Mutating a nanobody against a transporter associated domain-containing protein

Target, a transporter associated domain-containing protein from Micromonosporaceae (possibly a single domain of it): MVRETDGALLLPGDFPLHDLPDVGVRLTFPLPRDYTTVAGLVLAGLGRLPTGPGDTVRLPGLTVEVVEVADRAVRRVRLRGPAAQC

Starting nanobody (VHH): EVQLVESGGGLVQAGGSLRLSCAASGFTISDYYLYWYRQAPGKEREWVAAIFSERLILYADSVKGRFTISRDNSKNTVYLQMNSLKPEDTAVYYCNVISKTRGLDYPEYWGQGTQVTVSS

The modelled site spanned a target helix bearing Leu41, Ala44 and Gly45, a strand from Gly54 to Leu59, and the loop residues Phe29, Pro32 and Pro60. The binder's CDR1 and CDR3 loops met the strand, while CDR2 covered the helix and the neighbouring nonpolar residues. Numbering runs sequentially along each chain and follows no antibody scheme.

All structures and binding outcomes here were computed predictions, and none was measured in an experiment. Each candidate was compared with the parent sequence, the best design up to that point, and its mutations were kept only if it came out ahead.

Candidate 1. Changing tyrosine 35 to tryptophan, in CDR1, put the design far behind in the prediction. The tyrosine had hydrogen-bonded to the backbone of target Arg58. Tryptophan is larger and lacks the hydroxyl, either of which may have mattered, but the variant could not be placed reliably on the target.

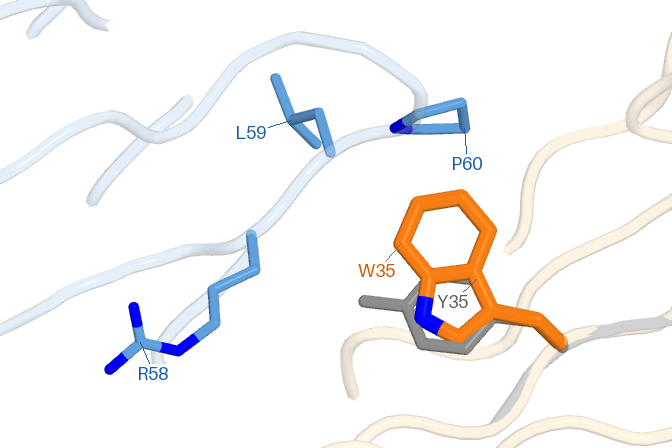
Tyrosine 35 to tryptophan, overlaid on the parent's pose near target Arg58, Leu59 and Pro60, with the old side chain gray, the new one orange and target residues blue. Throughout, dashed lines are the polar contacts of just the one model drawn; the text counts only contacts that most of the models share.

Candidate 2. Two CDR3 mutations, arginine 102 to serine and tyrosine 106 to glutamate, together came out far behind. Arg102 had lain against target Gly54 and formed a salt bridge with Asp55, while Tyr106 had rested on target Arg58. No dependable complex emerged, and the effects of the two mutations could not be separated.

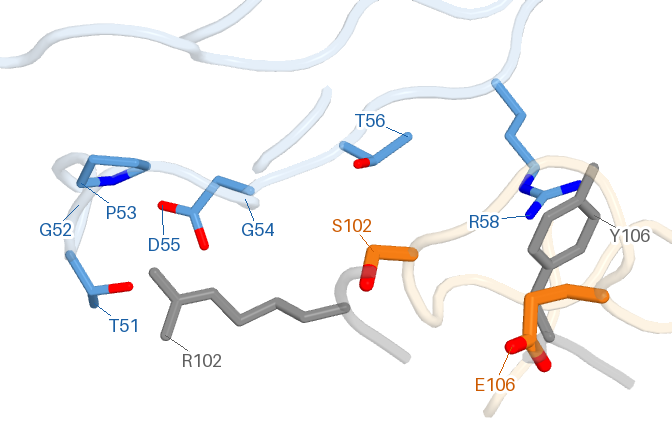
Arginine 102 to serine and tyrosine 106 to glutamate, with target Gly54, Asp55 and Arg58.

Candidate 3. With leucine 56 changed to tyrosine in CDR2, the design fell far behind the parent sequence. The leucine had fitted against target Pro32, Leu41, Ala44 and Gly45. The variant's binding mode was uncertain, perhaps because this arrangement of the interface left too little room for an aromatic ring.

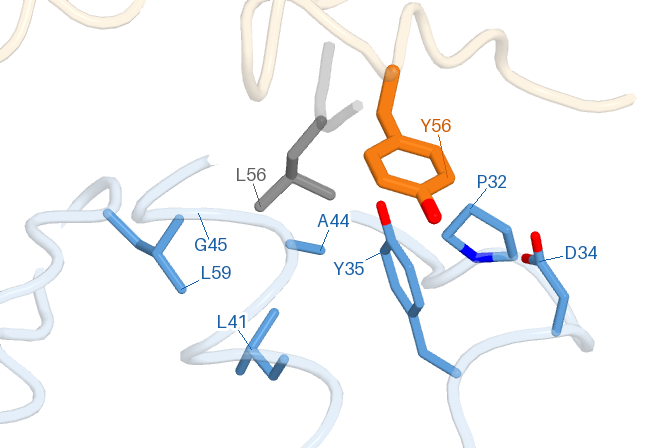
Leucine 56 to tyrosine, with target Pro32, Leu41, Ala44 and Gly45.

Candidate 4. Mutating tyrosine 106 to isoleucine in CDR3 left the prediction about level, and the parent sequence was retained. The ring had packed against target Arg58, whereas isoleucine only grazed it. That packing therefore seemed to contribute little.

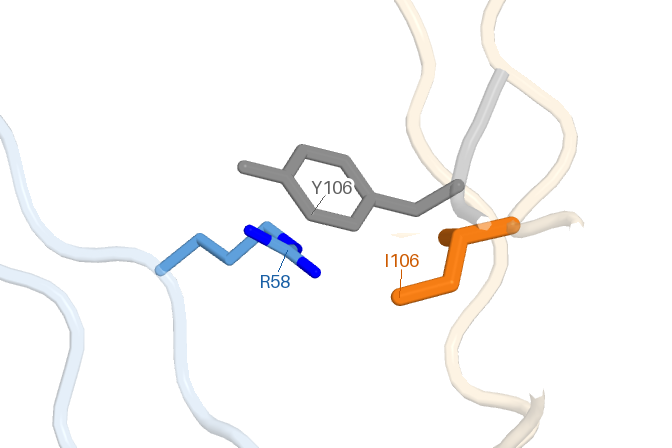
Tyrosine 106 to isoleucine, beside target Arg58.

Candidate 5. Leucine 58 to tyrosine, in CDR2, came out far behind. The leucine had made nonpolar contact with target Phe29 and Pro32. A longer, stiffer side chain with a polar tip may have suited that patch poorly, though there was no trustworthy model of the complex to confirm it.

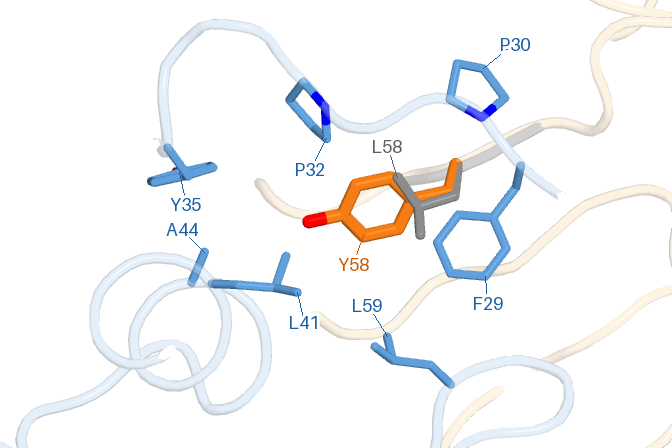
Leucine 58 to tyrosine, superimposed on the parent's pose near target Phe29, Pro30 and Pro32.

Candidate 6. The CDR1 mutation tyrosine 33 to leucine landed far behind in the prediction. Tyr33 had hydrogen-bonded to the backbone of target Thr56 and lain against Val57 and Arg58. A leucine side chain can pack but cannot hydrogen-bond to a strand, which may be why the variant found no settled position.

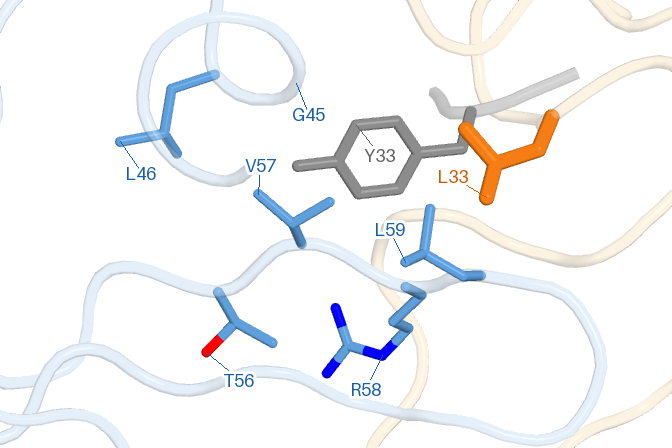
Tyrosine 33 to leucine, with target Thr56, Val57 and Arg58.

Candidate 7. Changing threonine 101 to tryptophan in CDR3 set the design far behind, without a convincing bound structure. Thr101 had bonded to target Arg58 through its own backbone, which tryptophan also has, so that contact did not explain the result. The bulky ring may have altered the shape of the loop.

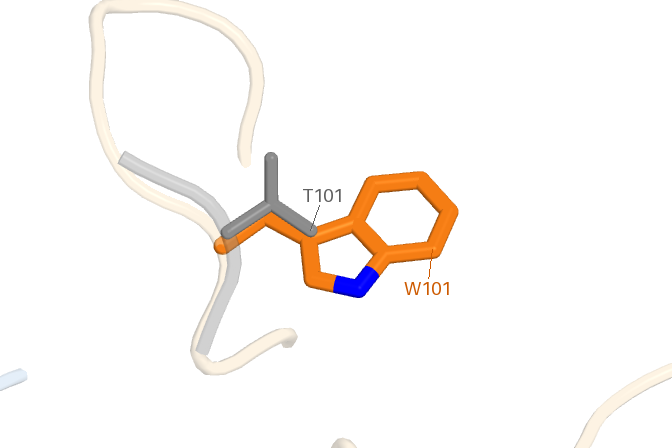
Threonine 101 to tryptophan, with no target residue near enough to be drawn.

Candidate 8. Serine 53 to glycine was paired with arginine 55 to valine in CDR2, and the pair came out far behind. Ser53 had hydrogen-bonded to the backbone of target Ala44. Arg55 had touched the same alanine and used its backbone to bond to the target's Tyr35. Glycine removes a hydroxyl and valine adds a branch near the main chain, so either could have contributed to the uncertain placement that followed.

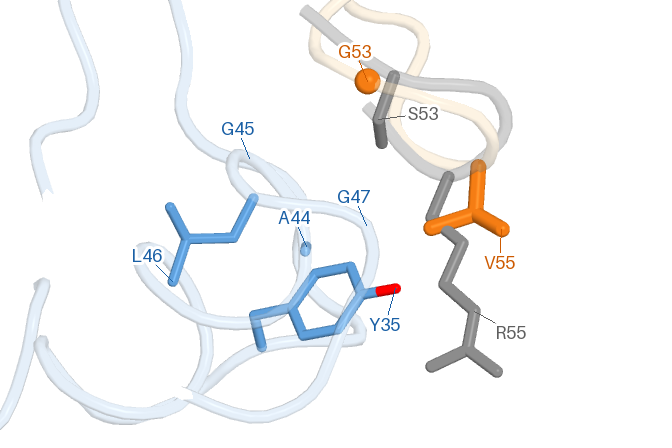
Serine 53 to glycine and arginine 55 to valine, with target Tyr35, Ala44 and Gly45.

Candidate 9. Arginine 102 to phenylalanine, in CDR3, finished far behind the parent sequence. Phenylalanine offers a surface for packing but no charge to pair with target Asp55. Loss of the salt bridge was a plausible cause, although the new contacts could not be read with confidence.

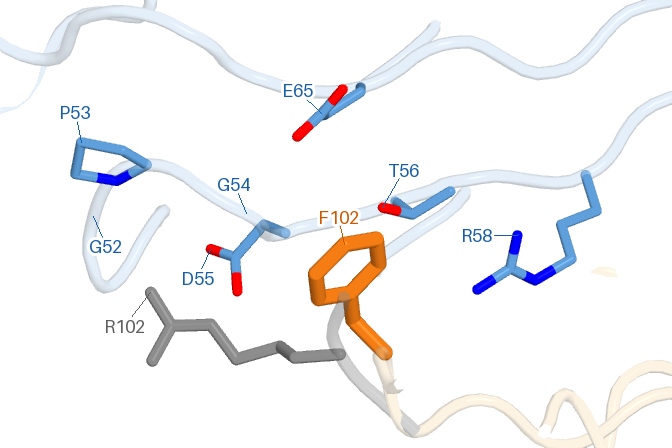
Arginine 102 to phenylalanine, overlaid on the parent's pose near target Gly54, Asp55 and Thr56.

Candidate 10. The prediction placed arginine 55 to asparagine, in CDR2, far behind and gave it no reliable orientation on the target. The bond to target Tyr35 had come from the binder's backbone and could in principle have survived. The shorter side chain may instead have given up the packing against target Ala44 or shifted the loop.

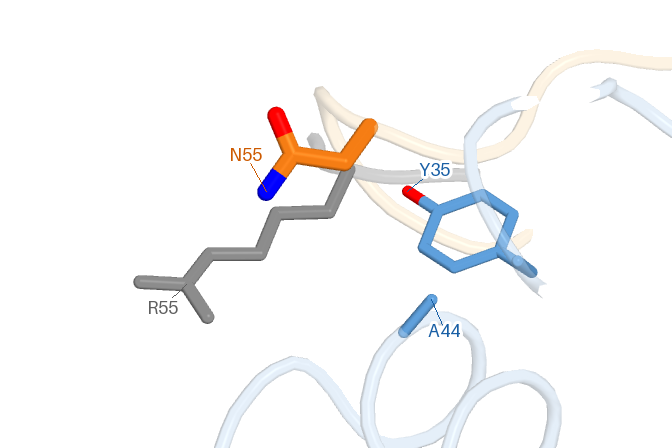
Arginine 55 to asparagine, beside target Tyr35 and Ala44.

Candidate 11. Combining serine 99 to glutamate with arginine 102 to tyrosine in CDR3 left the design far behind. Ser99 had only brushed target Arg58, while Arg102 had paired with target Asp55. Both mutations made the loop more negative, but the complex was too uncertain to show what either did.

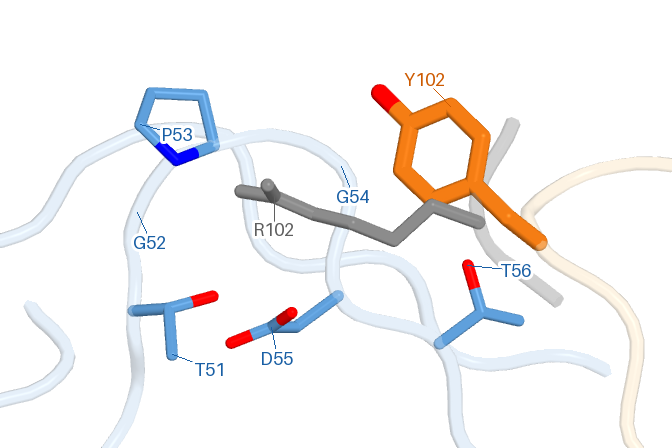
Arginine 102 to tyrosine, with target Pro53, Gly54 and Asp55.

Candidate 12. Arginine 102 to alanine came out far behind, with no well-defined complex. Cutting this CDR3 side chain to a methyl group removed its charge and its reach toward target Gly54 and Asp55. Since both a small residue and an aromatic one had fallen behind, this parent sequence appeared to depend on the arginine.

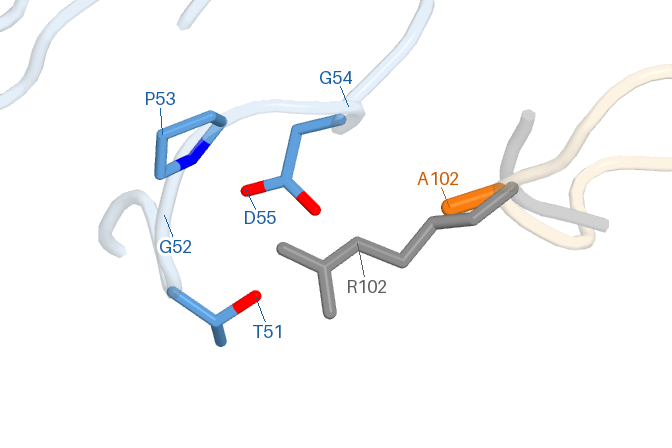
Arginine 102 to alanine, laid over the parent's pose near target Pro53, Gly54 and Asp55.

Candidate 13. Tyrosine 33 to glutamine and tyrosine 35 to tryptophan, both in CDR1, together came out far ahead and entered the parent sequence. Gln33 kept the packing against target Val57 and Arg58, but bonded to the backbone of Arg58 in place of Thr56. Trp35 lay against target Pro60.

Elsewhere, binder Asp31 gained a salt bridge with target Arg48, and binder Lys100 a hydrogen bond to the backbone of target Gly45. Binder Leu58 traded target Pro32 for Pro60, and framework Trp47 lost touch with target Phe29. Because Trp35 alone had fallen far behind, glutamine may have freed it to pack by taking over the backbone bond that binder Tyr35 had supplied. Gln33 was never tried alone, so the gain belonged to the pair.

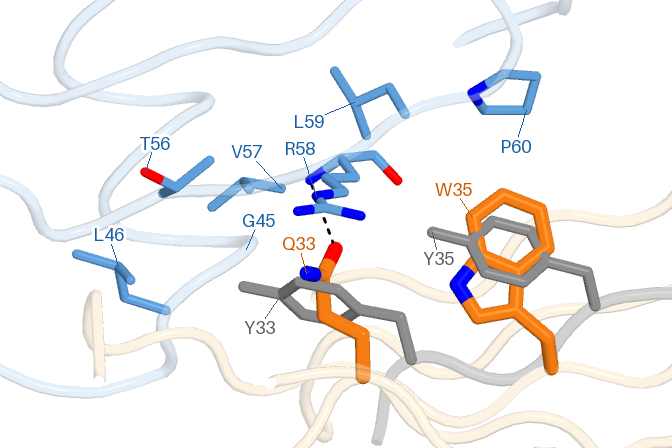
Tyrosine 33 to glutamine and tyrosine 35 to tryptophan, with target Thr56, Val57, Arg58 and Pro60.

Candidate 14. Changing serine 53 to asparagine in CDR2 dropped the design far behind the new parent sequence. Asparagine still bonded to the backbone of target Ala44, and binder Gln33, Trp35 and Phe52 even added contacts with the target strand. However, binder Asp31 lost its salt bridge to target Arg48, and binder Arg55 and Leu56 came away from target Ala44 and Gly45, respectively. The longer side chain may have kept its bond by nudging the binder off the helix.

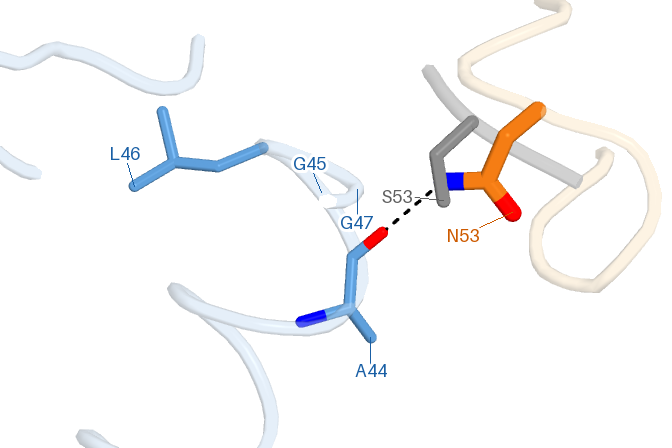
Serine 53 to asparagine, with target Ala44, Gly45, Leu46 and Gly47.

Candidate 15. Arginine 102 to threonine, in CDR3, came out roughly even and was not carried forward. In this parent sequence the arginine lay against target Gly54 without its earlier salt bridge to Asp55, and threonine scarcely reached Gly54. The position had probably become less important as the interface rearranged, although threonine was never tried in the starting design.

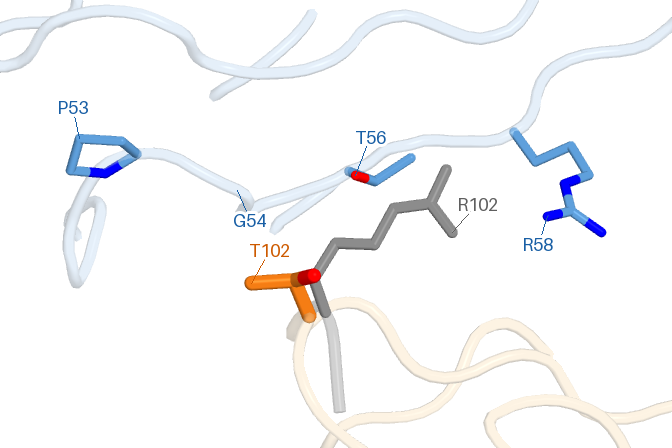
Arginine 102 to threonine, near target Pro53, Gly54 and Thr56.

Candidate 16. A design carrying serine 53 to threonine and leucine 58 to alanine, both in CDR2, ended far behind and could not be positioned with confidence. Threonine added a methyl group where serine had bonded to target Ala44, and alanine removed most of the side chain that had covered target Phe29 and Pro60. Crowding, lost packing or both could have been responsible.

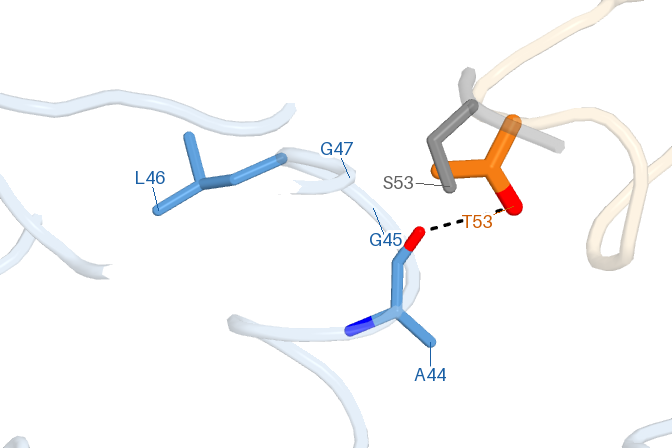
Serine 53 to threonine, beside target Ala44, Gly45, Leu46 and Gly47.

Candidate 17. Mutating phenylalanine 52 to isoleucine in CDR2 moved the design ahead in the prediction, and it became the parent sequence. Isoleucine kept the contacts with target Gly45 and Leu59 and gave up Val57. Binder Trp35 now also packed against target Arg58, and binder Ser53 against target Gly45, while binder Arg55 and Leu56 lost their respective contacts with target Ala44 and Gly45. A smaller nonpolar residue may have let its neighbours settle more comfortably between helix and strand.

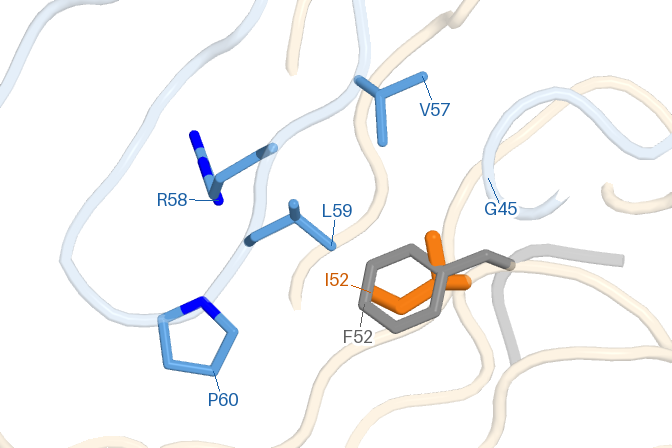
Phenylalanine 52 to isoleucine, with target Gly45, Val57 and Leu59.

Candidate 18. Lysine 100 to phenylalanine, in CDR3, came out behind. The lysine had hydrogen-bonded to the backbones of target Gly45 and Leu46, packed against Leu46, and made a main-chain bond with target Thr56. Phenylalanine kept only the packing, and binder Gln33 lost contact with target Val57. Exposed carbonyls at the end of a helix suit a positively charged donor, which probably explained why a nonpolar ring fell short.

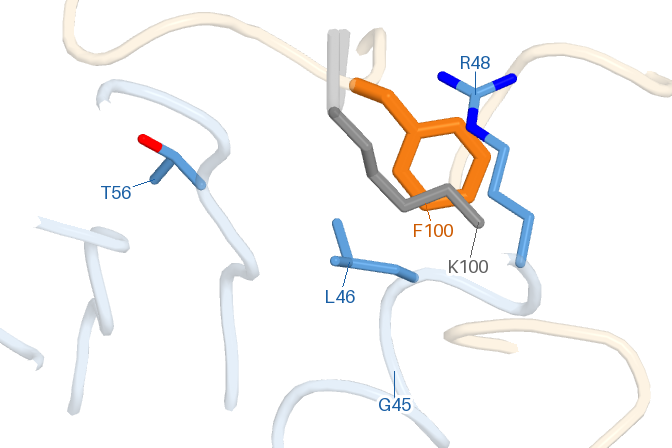
Lysine 100 to phenylalanine, with target Gly45, Leu46, Arg48 and Thr56.

Candidate 19. With leucine 56 changed to tyrosine in CDR2, the design came out ahead, and the mutation was kept. By then the leucine touched only target Pro32. Tyrosine held that contact, reached target Leu41, Ala44 and Leu59, and hydrogen-bonded to the backbone of Pro30, although binder Ser53 lost its packing against target Gly45. The same mutation had fallen far behind in candidate 3, so the intervening changes at binder positions 33, 35 and 52 had probably opened room for the ring.

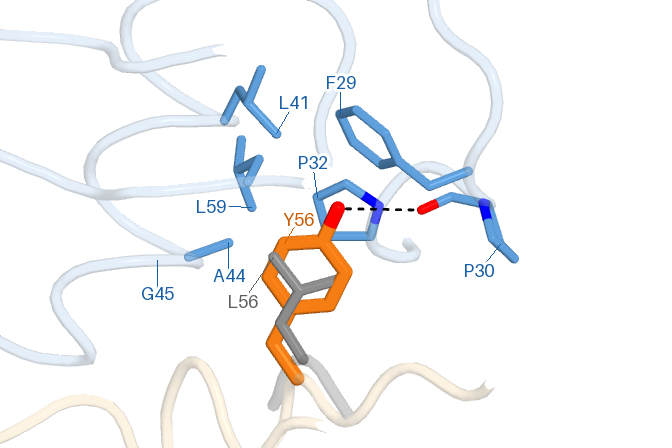
Leucine 56 to tyrosine, with target Pro30, Pro32, Leu41, Ala44 and Leu59.

Candidate 19 was the best design overall, far ahead of the start in the prediction and with a confidently modelled interface. It carried tyrosine 33 to glutamine, tyrosine 35 to tryptophan, phenylalanine 52 to isoleucine and leucine 56 to tyrosine.

Final nanobody: EVQLVESGGGLVQAGGSLRLSCAASGFTISDYQLWWYRQAPGKEREWVAAIISERYILYADSVKGRFTISRDNSKNTVYLQMNSLKPEDTAVYYCNVISKTRGLDYPEYWGQGTQVTVSS

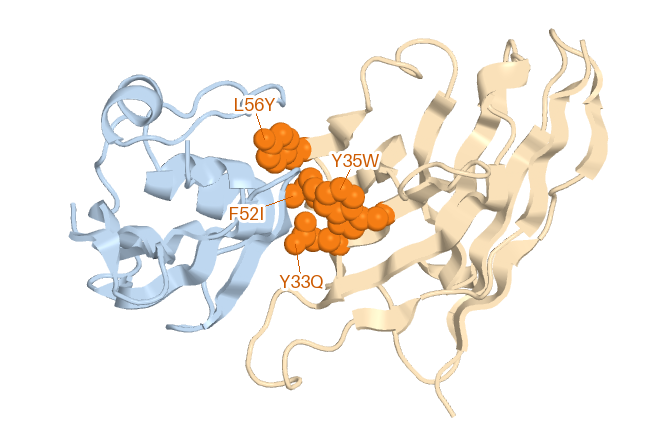
The whole final complex, with the target pale blue, the binder pale orange and the side chains that differ from the start as orange spheres.

Against this target, the predictions favored a binder that covered nonpolar surface while hydrogen-bonding to exposed backbone. Target Arg58 was the centre of the final interface. Binder Gln33 bonded to its backbone, Trp35 and Ile98 packed against it, Tyr37 and Asn96 made further hydrogen bonds, and Glu108 paired with its charge. The favored CDR1 combination was a hydrogen-bonding side chain at position 33 with a broad aromatic one at 35, lying over target Leu59 and Pro60.

In CDR2, the predictions favored a compact nonpolar residue at position 52, a small serine at 53 against the helix backbone, and leucine at 58 over target Phe29 and Pro60. Tyrosine at 56 was favored once Gln33, Trp35 and Ile52 were in place. At the end of the target helix, lysine at binder position 100 was preferred to a ring. Nearby, binder Asp31 and Thr101 engaged target Arg48, although Asp31 was never varied.

The predictions argued against enlarging binder position 53, putting nonpolar side chains at 33 or 100, and introducing Trp35 while Tyr33 remained. In the starting design they also disfavored bulky rings at 58 and 101, asparagine at 55, and replacing Arg102 while it held its salt bridge. Isoleucine at 106 and, later, threonine at 102 were tolerated without gain. A mutation's predicted value could reverse when its neighbours changed, so each preference applied most firmly to the parent sequence in which it was found.